# A minibinder against a bacterial anti-sigma factor antagonist

The binder covers a mostly helical surface of a bacterial anti-sigma factor antagonist, where hydrophobic side chains lie among small polar and charged ones.

Target sequence: MGAILNTTAFVSDKVQTNGDISVIKVKGYLDATTSEELDSKIDEMLKAKHFNIIVDLHEVEYVSSMGWGVFLSKIRDVRMNDGDLKLARMQPDVYEVYRVLEFELFLKSYDTLAEAIAGFSRNGHAIS

Starting minibinder, 64 residues: PSFEEIVAGMTPEEVVRYVLGEIKRRRRAAAARGRKRPRRAEIEEDLRLLRNANRVLVAAERAQ

Predicted complex (target, then binder):
Amino acid sequence: MGAILNTTAFVSDKVQTNGDISVIKVKGYLDATTSEELDSKIDEMLKAKHFNIIVDLHEVEYVSSMGWGVFLSKIRDVRMNDGDLKLARMQPDVYEVYRVLEFELFLKSYDTLAEAIAGFSRNGHAIS
Amino acid sequence: PSFEEIVAGMTPEEVVRYVLGEIKRRRRAAAARGRKRPRRAEIEEDLRLLRNANRVLVAAERAQ
Repeated sequence: MGAILNTTAFVSDKVQTNGDISVIKVKGYLDATTSEELDSKIDEMLKAKHFNIIVDLHEVEYVSSMGWGVFLSKIRDVRMNDGDLKLARMQPDVYEVYRVLEFELFLKSYDTLAEAIAGFSRNGHAIS
Repeated sequence: PSFEEIVAGMTPEEVVRYVLGEIKRRRRAAAARGRKRPRRAEIEEDLRLLRNANRVLVAAERAQ
């Protein structure tokens, strides 16, 4: 089962913006092969100076160990560039694994894309 | 040896690299033996390694 990756860029609509917000929409399964594709996509975005990334998991039925590993390895790279990597719209079974991994303490997740986008602007006073 | 003993002295970055390397190595070894899907026990062990790596990252972030 493969995955389909689509990227959409958003301009923040909040008063203090730190750049465009990019959404990677993933569909299907994040298995070993498709996780490598996602890893490469995030690398491309970092090289293009897109450091505010949301991975939309609404149509993702399964995330393999390698898929979770991609999130774990990339969030550090993103944050070193003053950005963040956020997850959005996880299905219940995927969310349960996210909780078992205790990722909520480090890798933030949101129920909607709007909430994830707003998460980049919620630090209006402490942006710098 | 325990996870803590294995990663003693590693930086958080080194711990993450170690864990991801172990997961990749295990999948490669299984594929060489003809298995394309990991067994349930292998999945659960991978998840434990990932959770342990996450705990190291969280601890390092909080030590700032």

All structures here are computed, and every effect on binding is a prediction drawn from the modelled interface, not a measurement.

At the start, the binder's helix 2 lies against target Met66, Gly69 and Ser73, while its helix 3 runs from target Ser65 past Leu101 to Phe106. Every replacement is in the binder. Each variant is built on and compared with the best design so far, called the reference.

## Val7 to Thr and Ala53 to Leu

These replacements are predicted to reduce affinity for the target. In the reference, binder Val7 in helix 1 has no lasting target contact, and binder Ala53 in helix 3 only grazes target Leu72. The variant cannot be placed reliably on the target, so its contacts offer no explanation. Neither replacement is kept.

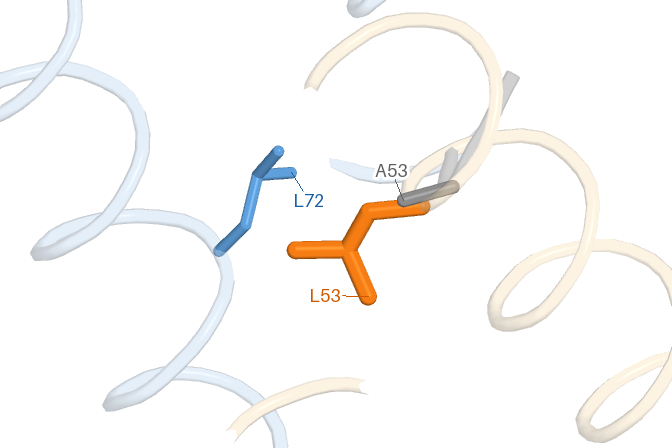
Ala53 to Leu beside target Leu72, with the old side chain gray, the new one orange and the target blue. Here and below, any dashes link polar atoms that lie close in one sampled model; some don't hold up in repeat predictions, and the text doesn't count them.

## Val16 to Gln and Leu50 to Ala

The model says this pair weakens the interface. Binder Val16 in helix 2 originally rests on target Ser73, and binder Leu50 in helix 3 on target Ser65. Losing nonpolar packing on both helices is a plausible cause, but the variant has no dependable pose to inspect. The starting design remains the reference.

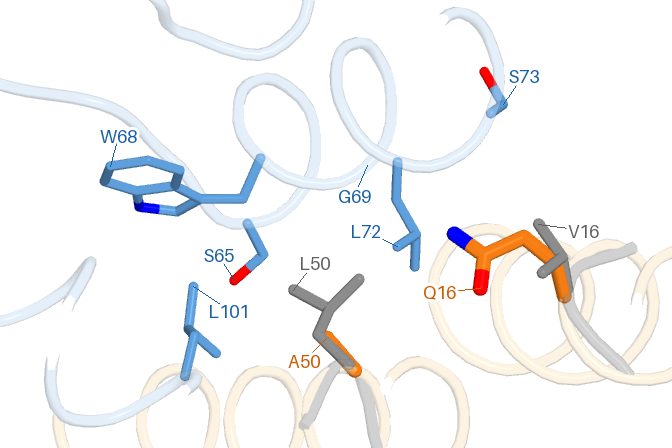
Val16 to Gln and Leu50 to Ala, laid onto the reference pose near target Ser65, Trp68 and Ser73.

## Asp46 to Gln

With this replacement, predicted binding is far worse. Binder Asp46 in helix 3 sits against target Ser65 and hydrogen-bonds to it. Glutamine is longer and uncharged, though still able to form hydrogen bonds. The variant's placement is too uncertain to show what becomes of that bond, and aspartate stays.

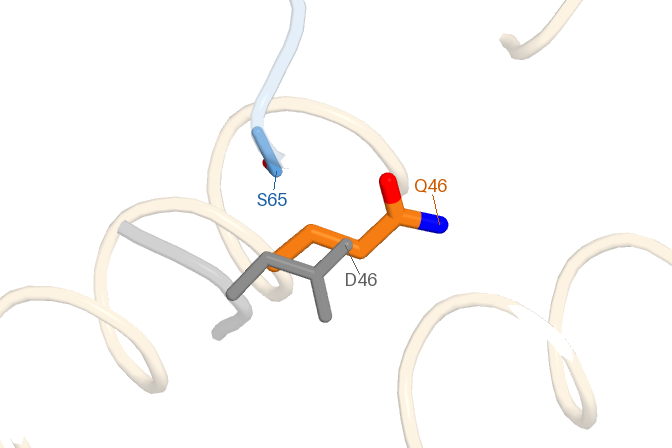
Asp46 to Gln beside target Ser65.

## Asn54 to Arg and Leu57 to Phe

After these helix 3 replacements, the binder is expected to roughly match the reference in affinity. Binder Asn54 hydrogen-bonds to the backbone of target Leu101 and Glu102. Arginine instead forms a salt bridge with Glu102, keeps the contact with Phe103 and reaches Phe106. Binder Phe57 retains the leucine's contacts with target Leu72 and Phe106 and adds Arg76.

Meanwhile, binder Arg55 loses its own salt bridge to target Glu102, and binder Val58 leaves target Phe106. Gains and losses may cancel, and the reference stands.

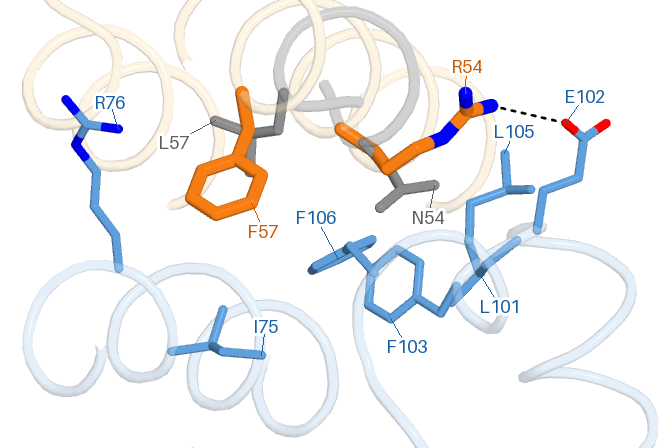
Asn54 to Arg and Leu57 to Phe among target Arg76, Glu102, Phe103 and Phe106.

## Glu61 to Arg

This replacement lowers the computed affinity. Binder Glu61, near the end of helix 3, lies against target Phe106. With the charge reversed, no trustworthy bound arrangement emerges, leaving the cause open. Glutamate is retained.

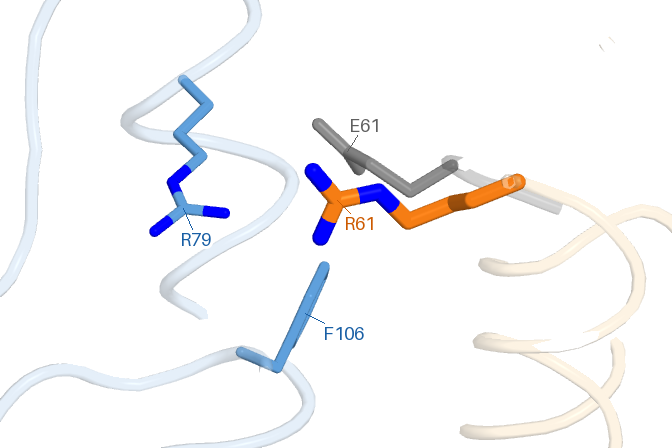
Glu61 to Arg, laid onto the reference pose near target Arg79 and Phe106.

## Lys36 to Ile and Asn54 to Val

According to the model, this pair greatly strengthens the interface. Binder position 36 is in a loop and makes no stable target contact with either side chain. Binder Val54 gives up the asparagine's backbone hydrogen bonds and nestles against target Glu102, Phe103 and Phe106. Binder Val16 also shifts from target Ser73 to Leu72.

A compact nonpolar side chain probably suits this aromatic patch, since it avoids the cost of stripping water from an amide. Still, no variant separates the two replacements. Both enter the new reference.

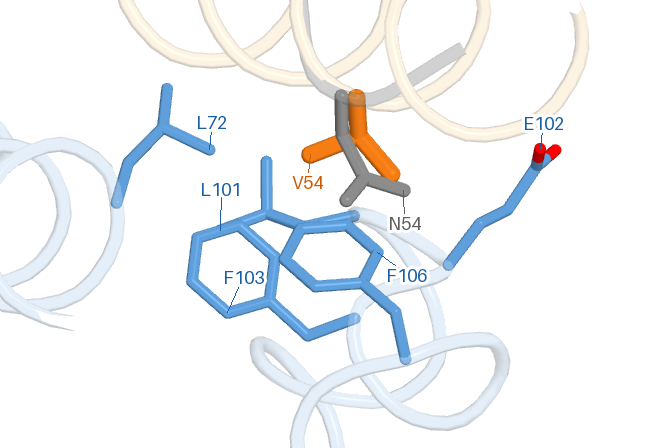
Asn54 to Val beside target Glu102, Phe103 and Phe106.

## Arg27 to His and Leu47 to His

With both histidines, modelled binding is better. In helix 2, binder Arg27 only brushes target Met66, whereas His27 rests on target Ala32. In helix 3, binder Leu47 contacts target Val97 and Leu101, and His47 holds on to Leu101. Nearby, binder Arg51 gains a hydrogen bond to the backbone of target Val100.

Histidine offers a flat packing face with polar edges, which may suit the margins of the site. The individual contributions are unknown, and both replacements are carried forward.

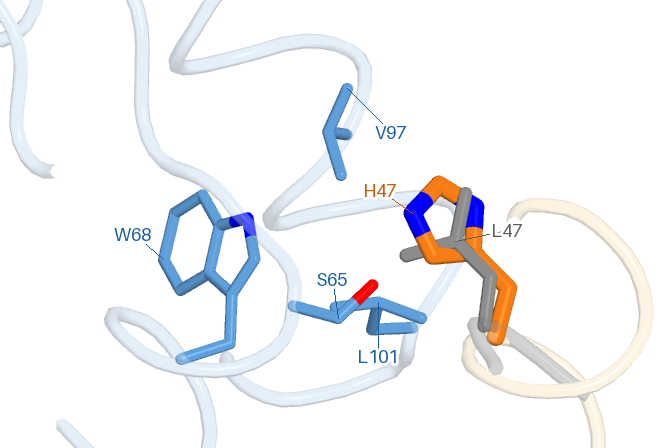
Leu47 to His near target Val97 and Leu101.

## Leu20 to Asn

After this replacement, the binder is predicted to gain affinity over the reference. Binder Leu20 in helix 2 lies on target Gly69. Asparagine preserves that contact and adds a hydrogen bond to the glycine's backbone, while binder His27 now reaches target Met66.

Having no side chain, glycine leaves its backbone accessible, which likely rewards a short polar partner. Asn20 joins the reference.

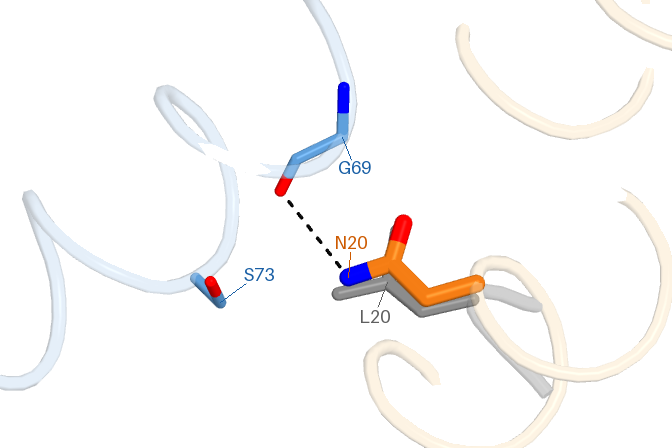
Leu20 to Asn beside target Gly69 and Ser73.

## Ile23 to Leu and Glu61 to Arg

These replacements are about neutral for predicted affinity. At binder position 23 in helix 2, either isomer contacts target Ser65. Binder Glu61 skims target Arg79 and Phe106, whereas arginine brings a like charge close to Arg79. A new salt bridge between binder Glu13 and target Arg76 may offset that repulsion. The earlier penalty for Glu61 to Arg is not apparent in this setting, but neither replacement is adopted.

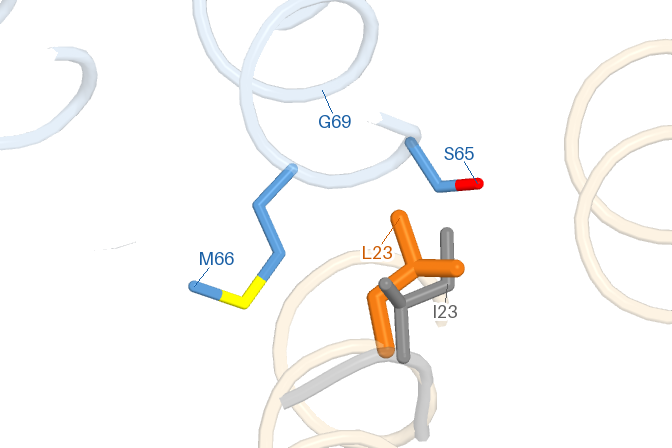
Ile23 to Leu near target Ser65, Met66 and Gly69.

## Arg37 to His and Asp46 to Gln

The model finds the interface about as strong as before. Binder position 37, in the loop, has no persistent target contact in either form. Binder Gln46 touches and hydrogen-bonds to target Ser65 just as aspartate does. Given the large loss that glutamine produces in the starting design, the improved interface may be more forgiving. The reference is unchanged.

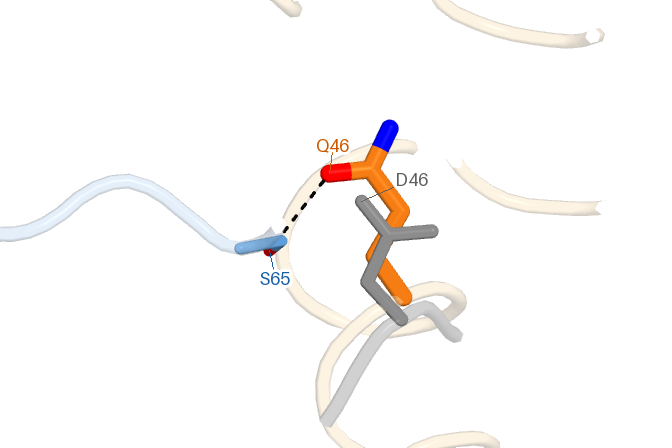
Asp46 to Gln facing target Ser65.

## Ala53 to Ile and Leu57 to Ile

Under this pair, computed binding is far worse. Binder Ile53 turns the alanine's marginal contact with target Leu72 into firm packing. However, binder Leu57 spans target Leu72, Arg76 and Phe106, and Ile57 keeps only Arg76. Binder Leu50 also loses target Trp68.

Isoleucine branches next to the backbone, and that bulk may keep helix 3 from seating properly. Either replacement could be responsible, and both are dropped.

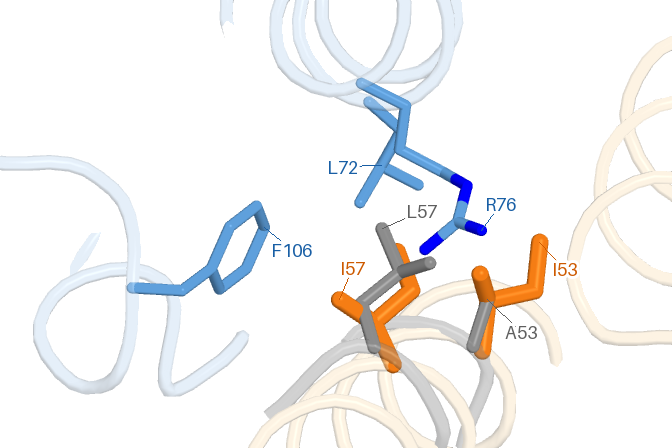
Ala53 to Ile and Leu57 to Ile near target Leu72, Arg76 and Phe106.

## Glu13 to Asp and Arg37 to His

After these replacements, expected affinity is on a par with the reference. Binder Glu13 in helix 2 hardly reaches target Arg76, while Asp13 lies against it and forms a salt bridge. Binder position 37 again makes no lasting contact. An ion pair often yields little once the lost hydration is paid for, which may apply here. The reference stays.

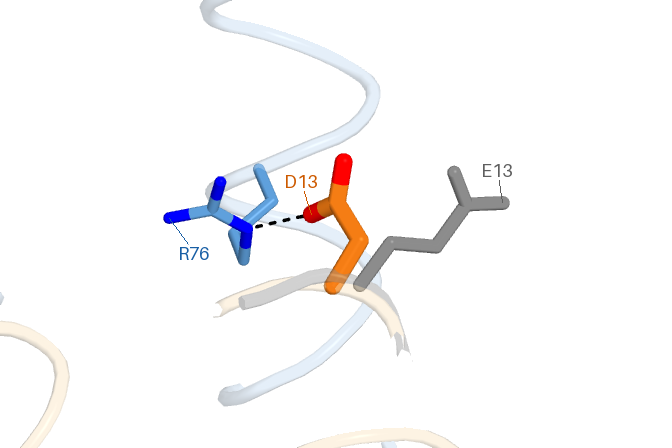
Glu13 to Asp beside target Arg76.

## Glu13 to Arg and Val54 to Phe

This pair sharply reduces predicted affinity. Binder Arg13 exchanges a faint contact with target Arg76 for a salt bridge with target Asp77. Binder Phe54 keeps target Phe103 and Phe106 but trades Glu102 for Leu72. Farther along, binder Leu57 loses target Arg76, and binder Val58 loses target Leu105.

The large ring may displace its neighbours, although the charge reversal could also contribute. Neither replacement is kept.

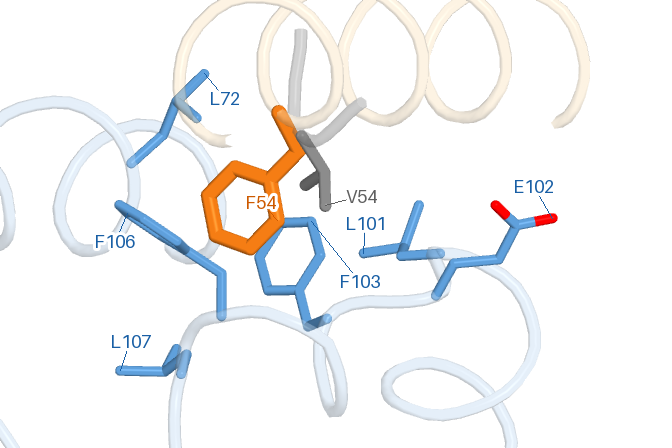
Val54 to Phe among target Leu72, Glu102, Phe103 and Phe106.

## Asp46 to Gln on the current reference

The model says this replacement leaves the interface intact. Binder Gln46 maintains both the packing and the hydrogen bond at target Ser65. Because it is made alone, the tolerance does not require Arg37 to His. The same replacement can thus be costly in one design and neutral in another. The reference keeps aspartate.

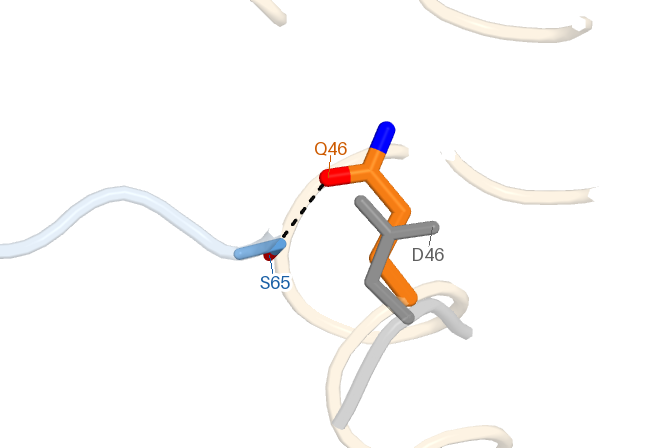
Asp46 to Gln next to target Ser65.

## Ile43 to Leu and Asp46 to Gln

With this pair, predicted binding is essentially unaffected. Binder Ile43 in helix 3 has no regular target contact, and leucine only just reaches target Ser65, where binder Gln46 preserves the hydrogen bond. Binder Arg37 picks up target Tyr62 without evident benefit. The reference stands.

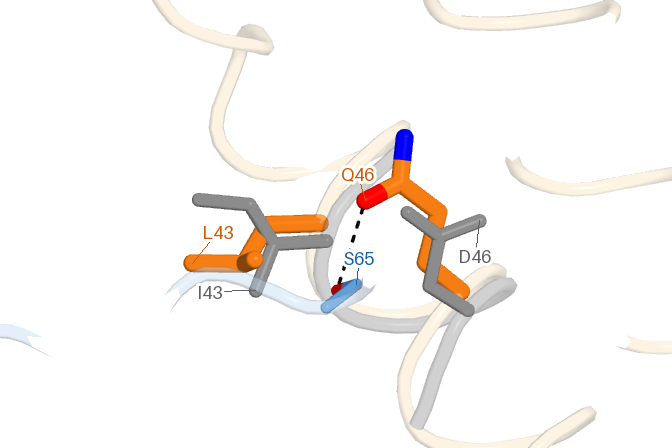
Ile43 to Leu and Asp46 to Gln around target Ser65.

## Pro12 to Tyr and Leu50 to Met

After these replacements, the binder is expected to lose affinity. In helix 2, binder Pro12 grazes target Arg76, while tyrosine lies against it and hydrogen-bonds to the backbone of target Leu72. Binder Met50 retains target Trp68 and Leu101 but swaps Ser65 for Phe103.

Binder Leu57, though unedited, loses target Leu72, Arg76 and Phe106, which may outweigh the additions. The variant is set aside.

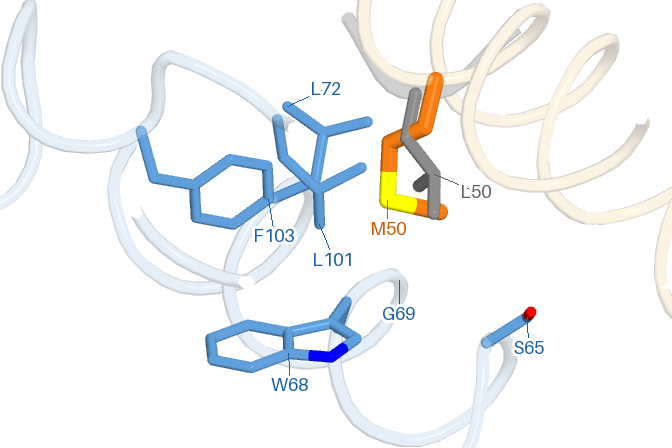
Leu50 to Met among target Ser65, Trp68, Leu101 and Phe103.

## Leu50 to Phe and Val54 to Ile

These replacements reduce modelled affinity. Binder Phe50 keeps the leucine's contacts with target Ser65, Trp68 and Leu101 and adds Gly69, Leu72 and Phe103. Binder Ile54 stays on target Phe103 and Phe106 but loses Glu102. The extra contacts may reflect crowding rather than a closer fit. Neither replacement is carried forward.

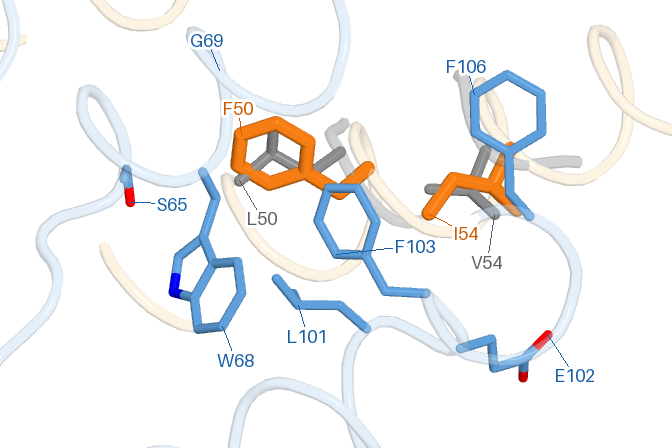
Leu50 to Phe and Val54 to Ile near target Trp68, Leu101, Phe103 and Phe106.

## Leu50 to Phe and Glu61 to Gln

In the model, this pair weakens the interface. Binder Phe50 makes the same broad contacts as in the previous variant, while binder Gln61 loses the glutamate's light touch on target Arg79 and Phe106. Phenylalanine is common to both variants, which suggests it is too bulky here, although it is never tested alone. The reference is retained.

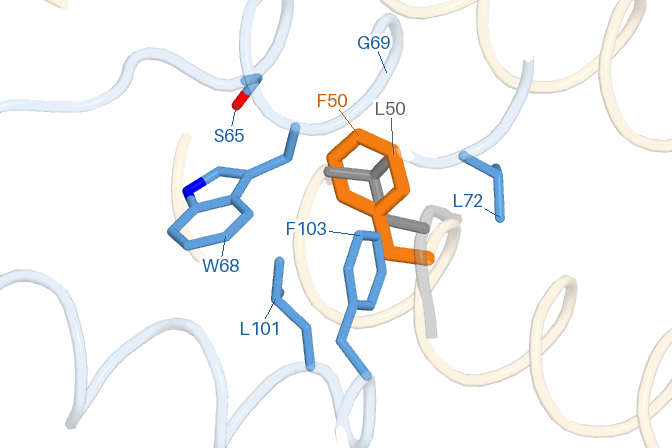
Leu50 to Phe among target Trp68, Gly69, Leu72 and Leu101.

## The final design

The best design overall combines Leu20 to Asn, Arg27 to His, Lys36 to Ile, Leu47 to His and Asn54 to Val. It is predicted to bind far better than the starting design, and its interface is modelled with confidence.

Final sequence: PSFEEIVAGMTPEEVVRYVNGEIKRRHRAAAARGRIRPRRAEIEEDHRLLRNAVRVLVAAERAQ

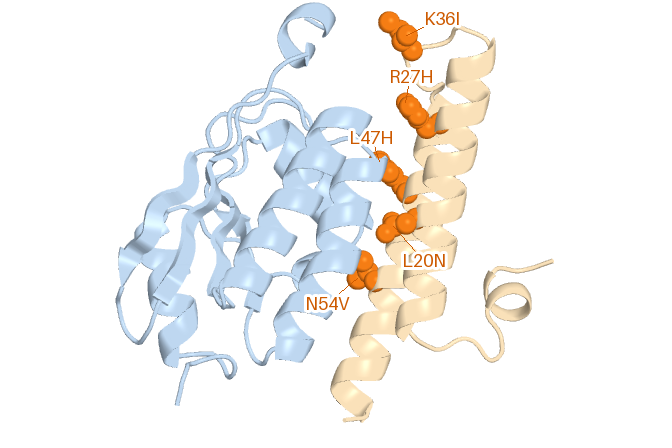
The whole final complex, with the target pale blue, the binder pale orange and the side chains that differ from the start as orange spheres.

## What this target wants from a binder

The predictions favor moderately sized aliphatic side chains along helix 3. Binder Leu50 covers target Ser65, Trp68 and Leu101, and binder Val54 meets target Phe103 and Phe106. Binder Leu57 and Val58 extend this strip over target Leu72, Leu105 and Phe106.

Around the strip, they favor well-placed polar groups. The clearest case is binder Asn20 at the backbone of target Gly69, the only gain traced to a single replacement. Binder position 46 hydrogen-bonds to target Ser65, with aspartate the safer choice and glutamine tolerated in the improved design. Binder His27 and His47, favored as a pair, lie near target Ala32 and Leu101 respectively, while binder Arg51 and Arg55 engage the target's Val100 backbone and Glu102.

The predictions disfavor variants with alanine, methionine or phenylalanine at binder position 50, phenylalanine at 54, larger residues at 53 or isoleucine at 57, although all this evidence comes from paired replacements. Variants with an added salt bridge from binder position 13 show no computed gain. Overall, the predictions favor preserving the fit of helix 3 over adding contacts at its expense.